The target is the export cytoplasm protein SecA ATPase RNA helicase from Bacillales, possibly a single domain of it.

Target sequence: MIEIKVNEQILPAQLATVFAASGIKRPVDDLDRLHQMLQHANLLITAWDGEKLVGVARSLTDYSYCCYLSDLAVDQQVQAKGIGRALIEETKKTNRRQRYAHPSSFKRSDGLLSKSRV

Starting minibinder sequence: QDDEEKYYREYSPKTGKEVEYIIAPNMIYARYGDLRMVLRANPDIEDEPFTEKQIENYEQIFRELLQ

Predicted structure:
Amino acid sequence: MIEIKVNEQILPAQLATVFAASGIKRPVDDLDRLHQMLQHANLLITAWDGEKLVGVARSLTDYSYCCYLSDLAVDQQVQAKGIGRALIEETKKTNRRQRYAHPSSFKRSDGLLSKSRV
Amino acid sequence: QDDEEKYYREYSPKTGKEVEYIIAPNMIYARYGDLRMVLRANPDIEDEPFTEKQIENYEQIFRELLQ
């Protein structure tokens, strides 16, 4: 059964493995570069077949206005199971959840509308 | 001709969902609501193209979004 996870931490070697298994051309032999890609992107949606990573969607997002998905990779052995769609939909859902999770907290905590807590 | 960009806009009246995308040999741009997808075939080799199978697979994913 395929499970979708949000911001589950993965190793650069795991990312390399799913990139290679998907056929997408990424720097799979440069683990330091893959590490930087994981460190500097702020939204990672992963798909799992048990303990095996079989898909990723890696995005840069502000959770408010823009979300840019730059890697969409699914293991070729499981590509016909709707995993690519699931990764995209969870990316969109996570952006929506973060946008609405703190409407009062955003207003109160950073003082966007009032610093006096009116 | 294999360097031509092709534009698609697909809409489902049933679900009201829409996806808009441009297929170039080396890059796919897609919009799905507020989500932008910028998928390069190979970020390190500018002119390396997607295979036909990769393009068909991404097109299938985009059609599935409309369901």

All structures and outcomes here reflect a prediction model's view of the interface, and none has been measured.

Round 1 tests P43->N, and the prediction is much worse binding than for the starting design, the initial reference. Binder P43 lies in a loop against target R26, whereas the variant cannot be placed reliably on the target. Proline's rigid ring may hold the loop in shape.

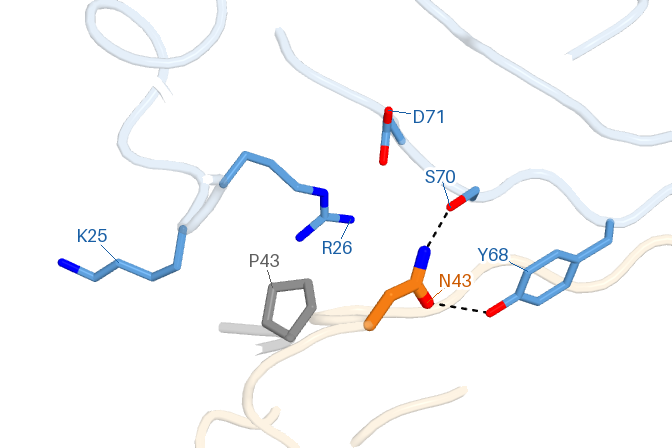
P43->N is shown near target K25, R26, Y68, S70 and D71, with the old side chain gray, the new one orange and target residues blue. Only one of the repeated predictions is pictured each time, with dashes for its possible hydrogen bonds; a bond that most other predictions lack is treated as absent in the text.

Round 2 flags M37->L as probably indistinguishable from the reference in predicted binding. In binder strand 4, methionine touches target L69 and I88, while leucine touches L69 and L72. One hydrophobic contact appears to substitute for another, and M37 stays.

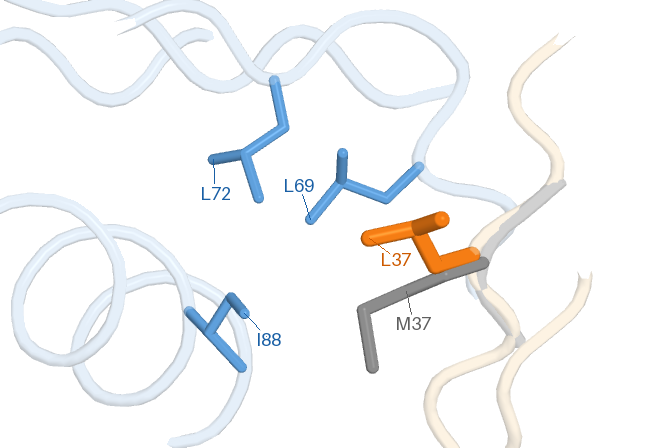
M37->L is shown with target L69, L72 and I88.

In round 3, D44->Y is predicted to make a looser binder. Binder loop residue D44 forms a salt bridge with target R33. Tyrosine hydrogen-bonds to that arginine and rests against it and target P27, but this apparently does not make up for the lost charge pairing.

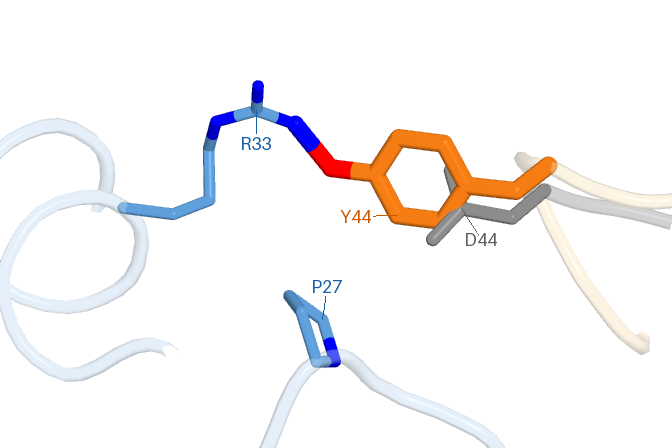
D44->Y is shown with target P27 and R33.

When N42->D enters the binder in round 4, predicted affinity falls sharply. Binder loop residue N42 lies against target K25, and although aspartate might seem to suit a lysine, no dependable complex emerges. The loop may need the neutral amide, which can donate hydrogen bonds.

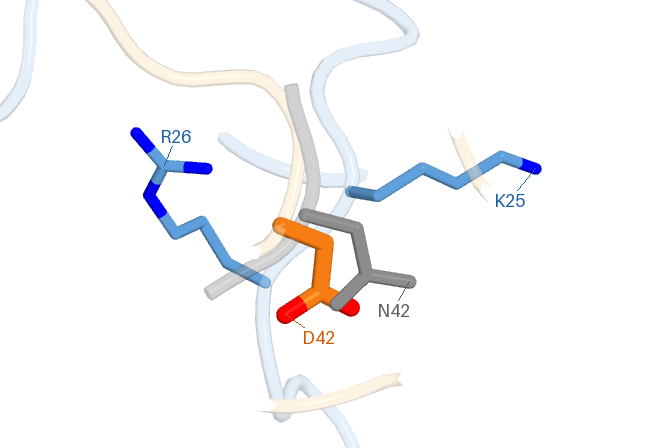
N42->D is overlaid on the reference pose beside target K25 and R26.

In modelled binding, the L35->S + I61->L variant of round 5 is severely impaired. In the reference, binder L35 in strand 4 nestles among target C67, L69 and T91, and I61 in the binder helix covers target G84. The variant has no clear binding mode. A small polar serine plausibly leaves a hydrophobic patch unfilled, but either mutation could be responsible.

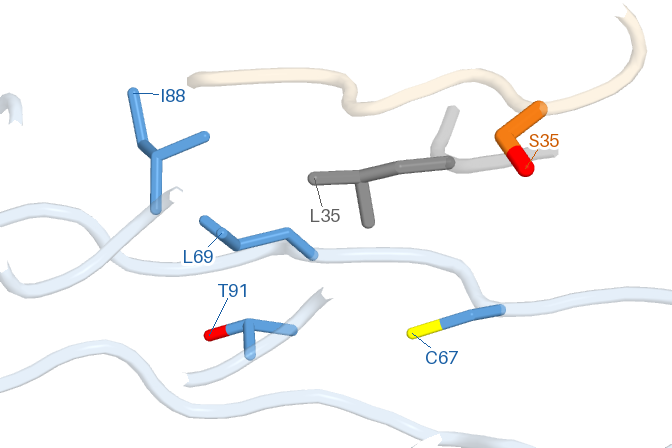
L35->S is overlaid on the reference pose among target C67, L69, I88 and T91.

In a word, the prediction for L39->V in round 6 is worse. Binder L39, in strand 4, only grazes target L69, S70, D71 and L72. Valine makes similarly faint contacts, shifted toward target I24 and R26, so the contacts do not explain the decline.

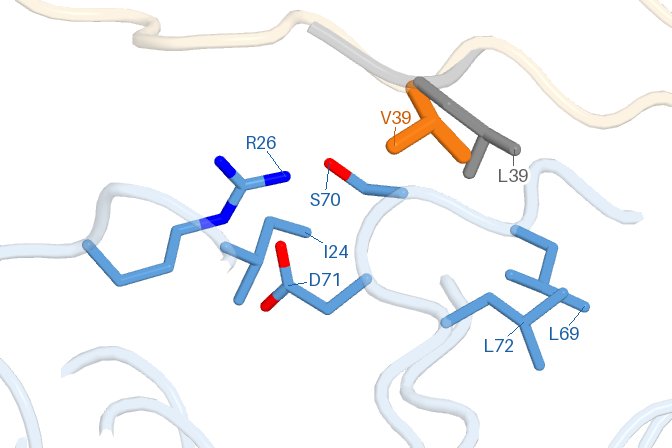
L39->V is shown with target I24, R26, L69, S70, D71 and L72.

Round 7 tests Y29->R + R36->H, and the prediction is better binding. Binder position 29, in strand 3, has no lasting target contact with either side chain. In strand 4, H36 preserves the backbone hydrogen bonds to target C67 and L69 and the packing against Y68, while binder L39 now settles onto target S70 and D71. The strand may sit more snugly, though neither mutation can be credited alone. Both enter the reference.

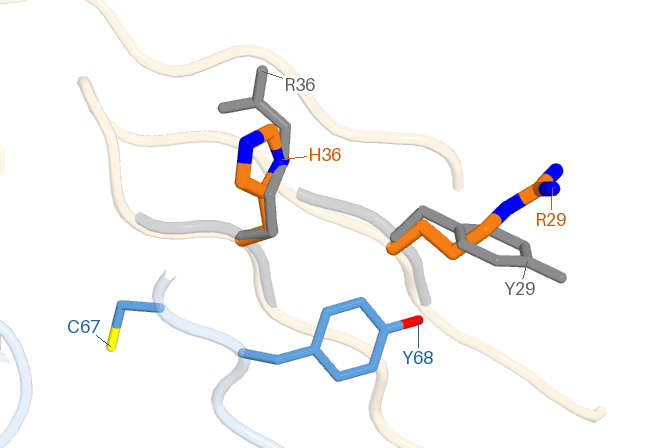
Y29->R + R36->H is shown with target C67 and Y68.

Round 8 flags Y8->F as probably tighter than the reference in predicted binding. Neither residue at this position in binder strand 1 touches the target consistently, so the contacts offer no explanation. Removing the hydroxyl might help the binder's own packing. F8 is carried forward.

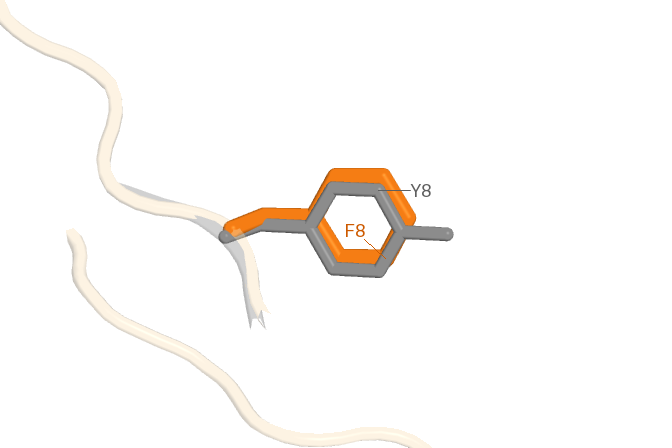
Y8->F is shown, with no target residue near enough to draw.

In round 9, R40->N is expected to make a far looser binder. Binder position 40, in strand 4, keeps its backbone hydrogen bond to target R26, leaving the large loss unexplained by contacts. Arginine's length or charge may matter in a less direct way.

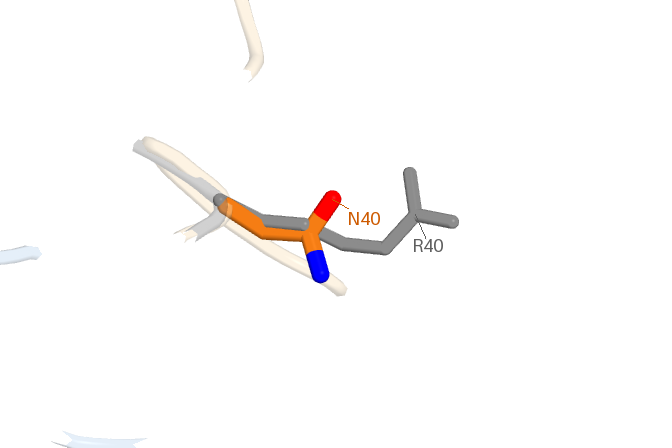
R40->N is shown, with no target residue near enough to draw.

When K17->D + M37->S enters the binder in round 10, computed affinity drops steeply, and the binder's placement becomes uncertain. In the reference, K17 in binder strand 2 forms a salt bridge with target E89, which aspartate would be likely to repel. Serine, unlike the tolerated leucine, also lacks the hydrophobic bulk that binder M37 brings to target L69 and I88. The two effects cannot be separated.

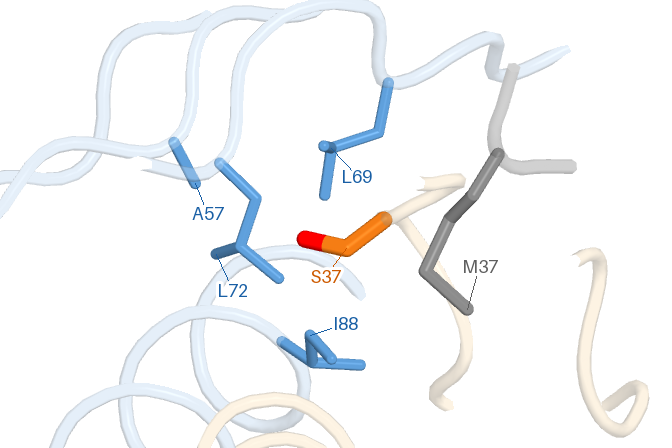
M37->S is overlaid on the reference pose among target A57, L69, L72 and I88.

In modelled binding, the D34->L + R40->Y variant of round 11 is greatly weakened, with no convincing bound arrangement. The binder gives up both loop residue D34, the salt-bridge partner of target R99, and R40, whose backbone bonds to target R26. Round 9 suggests that losing the arginine could suffice, although losing the acid may contribute.

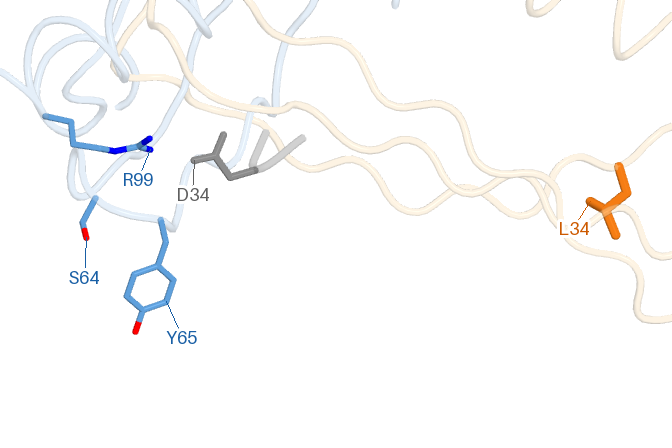
D34->L is overlaid on the reference pose near target S64, Y65 and R99.

In a word, the prediction for N57->Y in round 12 is better. N57, in the binder helix, touches and hydrogen-bonds to target Q79. Tyrosine keeps only the packing, but its ring may offer a broader surface. Two features of the starting design also return at target R85: a backbone hydrogen bond from binder E64 and the nearby like charge of binder K17. Y57 joins the reference.

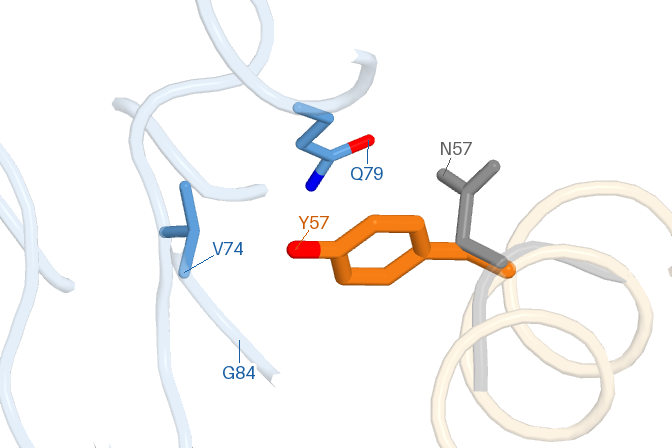
N57->Y is shown with target V74, Q79 and G84.

Round 13 tests I61->R, and the prediction is much worse binding. This binder helix position still meets target G84, and binder F62 gains contact with target I88, but binder L35 loses target L69. A long, charged side chain may fit poorly against the glycine, close to target R85, and disturb the neighboring hydrophobic packing.

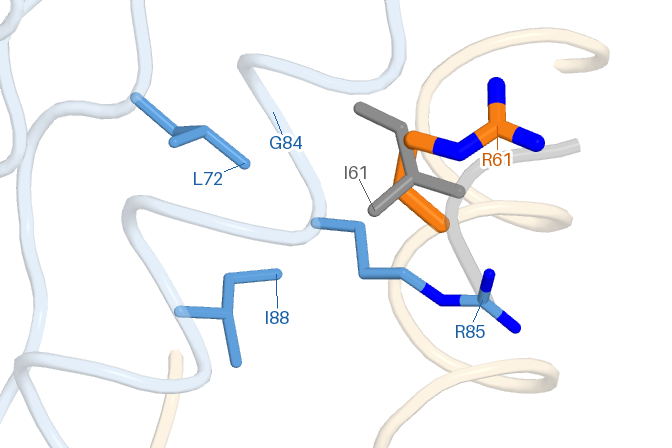
I61->R is shown with target L72, G84, R85 and I88.

Round 14 flags A41->Q as probably looser than the reference in predicted binding. Binder loop residue A41 only brushes target K25 and R26. Glutamine makes backbone hydrogen bonds to both and leans on K25, which also gains a salt bridge with binder E48. However, binder L39 comes away from target D71, suggesting that the new loop contacts come at the expense of the strand's fit.

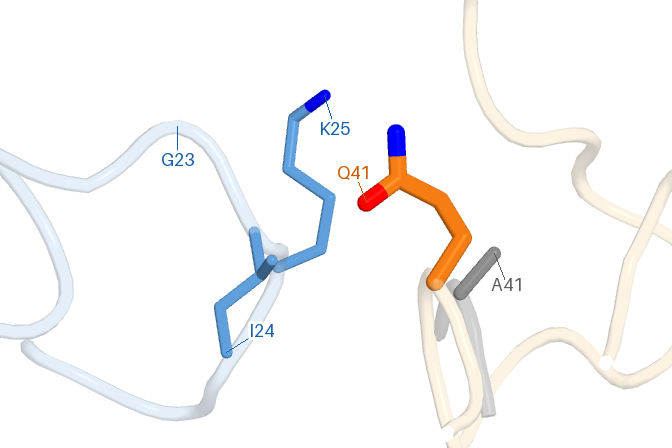
A41->Q is shown with target G23, I24 and K25.

In round 15, D34->N + Y57->F is predicted to loosen binding. Binder position 34 exchanges its salt bridge with target R99 for a backbone hydrogen bond with target C67. Binder F57 touches target V74 as well as Q79, and binder K17 is no longer close to target R85. The lost salt bridge is a plausible cause, consistent with round 11, but the missing tyrosine hydroxyl cannot be excluded.

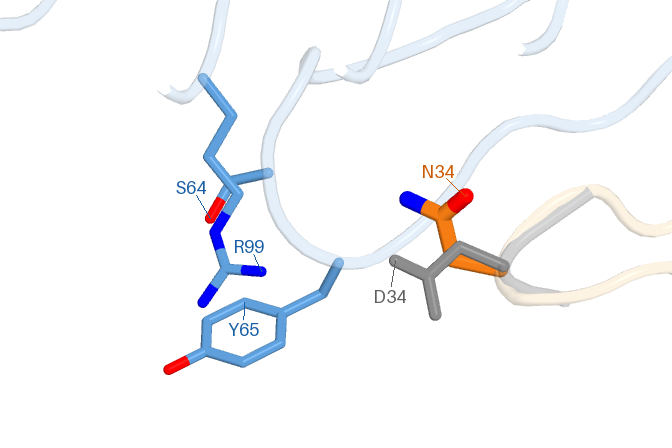
D34->N is shown with target S64, Y65 and R99.

When D44->E enters the binder in round 16, predicted affinity holds. The longer acid maintains the loop's salt bridge with target R33. Together with round 3, this suggests that charge matters more here than exact length. The reference keeps D44.

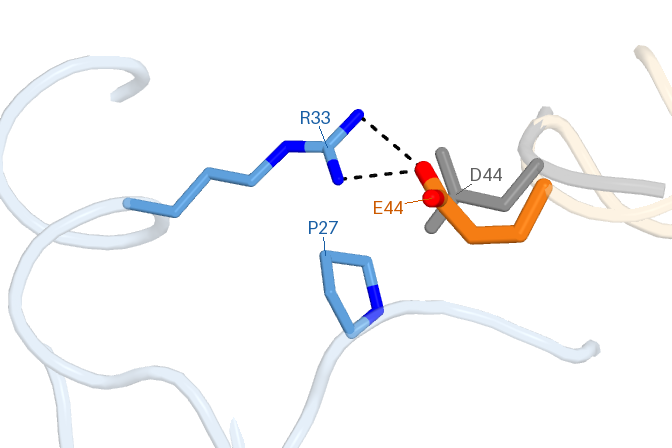
D44->E is shown with target P27 and R33.

The best design is the reference established in round 12, carrying Y8->F + Y29->R + R36->H + N57->Y. Its interface is modelled with confidence, and it is predicted to bind far better than the starting design.

Final sequence: QDDEEKYFREYSPKTGKEVEYIIAPNMIRARYGDLHMVLRANPDIEDEPFTEKQIEYYEQIFRELLQ

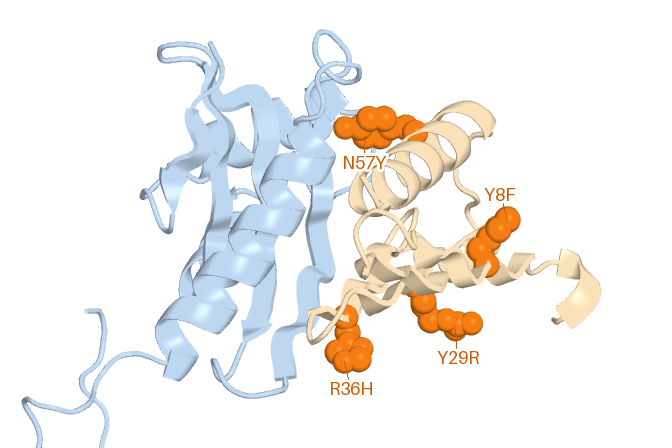
The whole final complex is shown with the target pale blue, the binder pale orange and the side chains that differ from the start as orange spheres.

Overall, the predictions favor a binder whose strand 4 pairs with the backbone of target C67 and L69 through positions 36 and 38. Hydrophobic side chains flank this pairing: binder L35 against target C67, L69 and T91, methionine or leucine at binder position 37 against target L69, and binder L39 along target S70 to L72. Binder Y32, I61 and L65 cover the target helix from G84 to K92, while binder Y57 and Y58 bring aromatic rings to target Q79 and L72, respectively.

Around this center, the favored designs match charges, with an acid at binder position 44 for target R33, binder D34 for target R99 and binder K17 for target E89. Only the first of these pairs is tested in isolation. They also retain binder R40, A41, N42 and P43 beside target K25 and R26. Binder F8 and the combination of R29 and H36 are favored too, apparently for indirect reasons.

The predictions argue against altering binder positions 40 to 43, shortening L39 to valine, placing arginine at 61 or replacing the acid at 44 with tyrosine. Less certainly, because the evidence comes from paired mutations, they disfavor serine at binder position 35 or 37 and the loss of the original charge at 17 or 34. Added contacts alone do not ensure better predicted binding.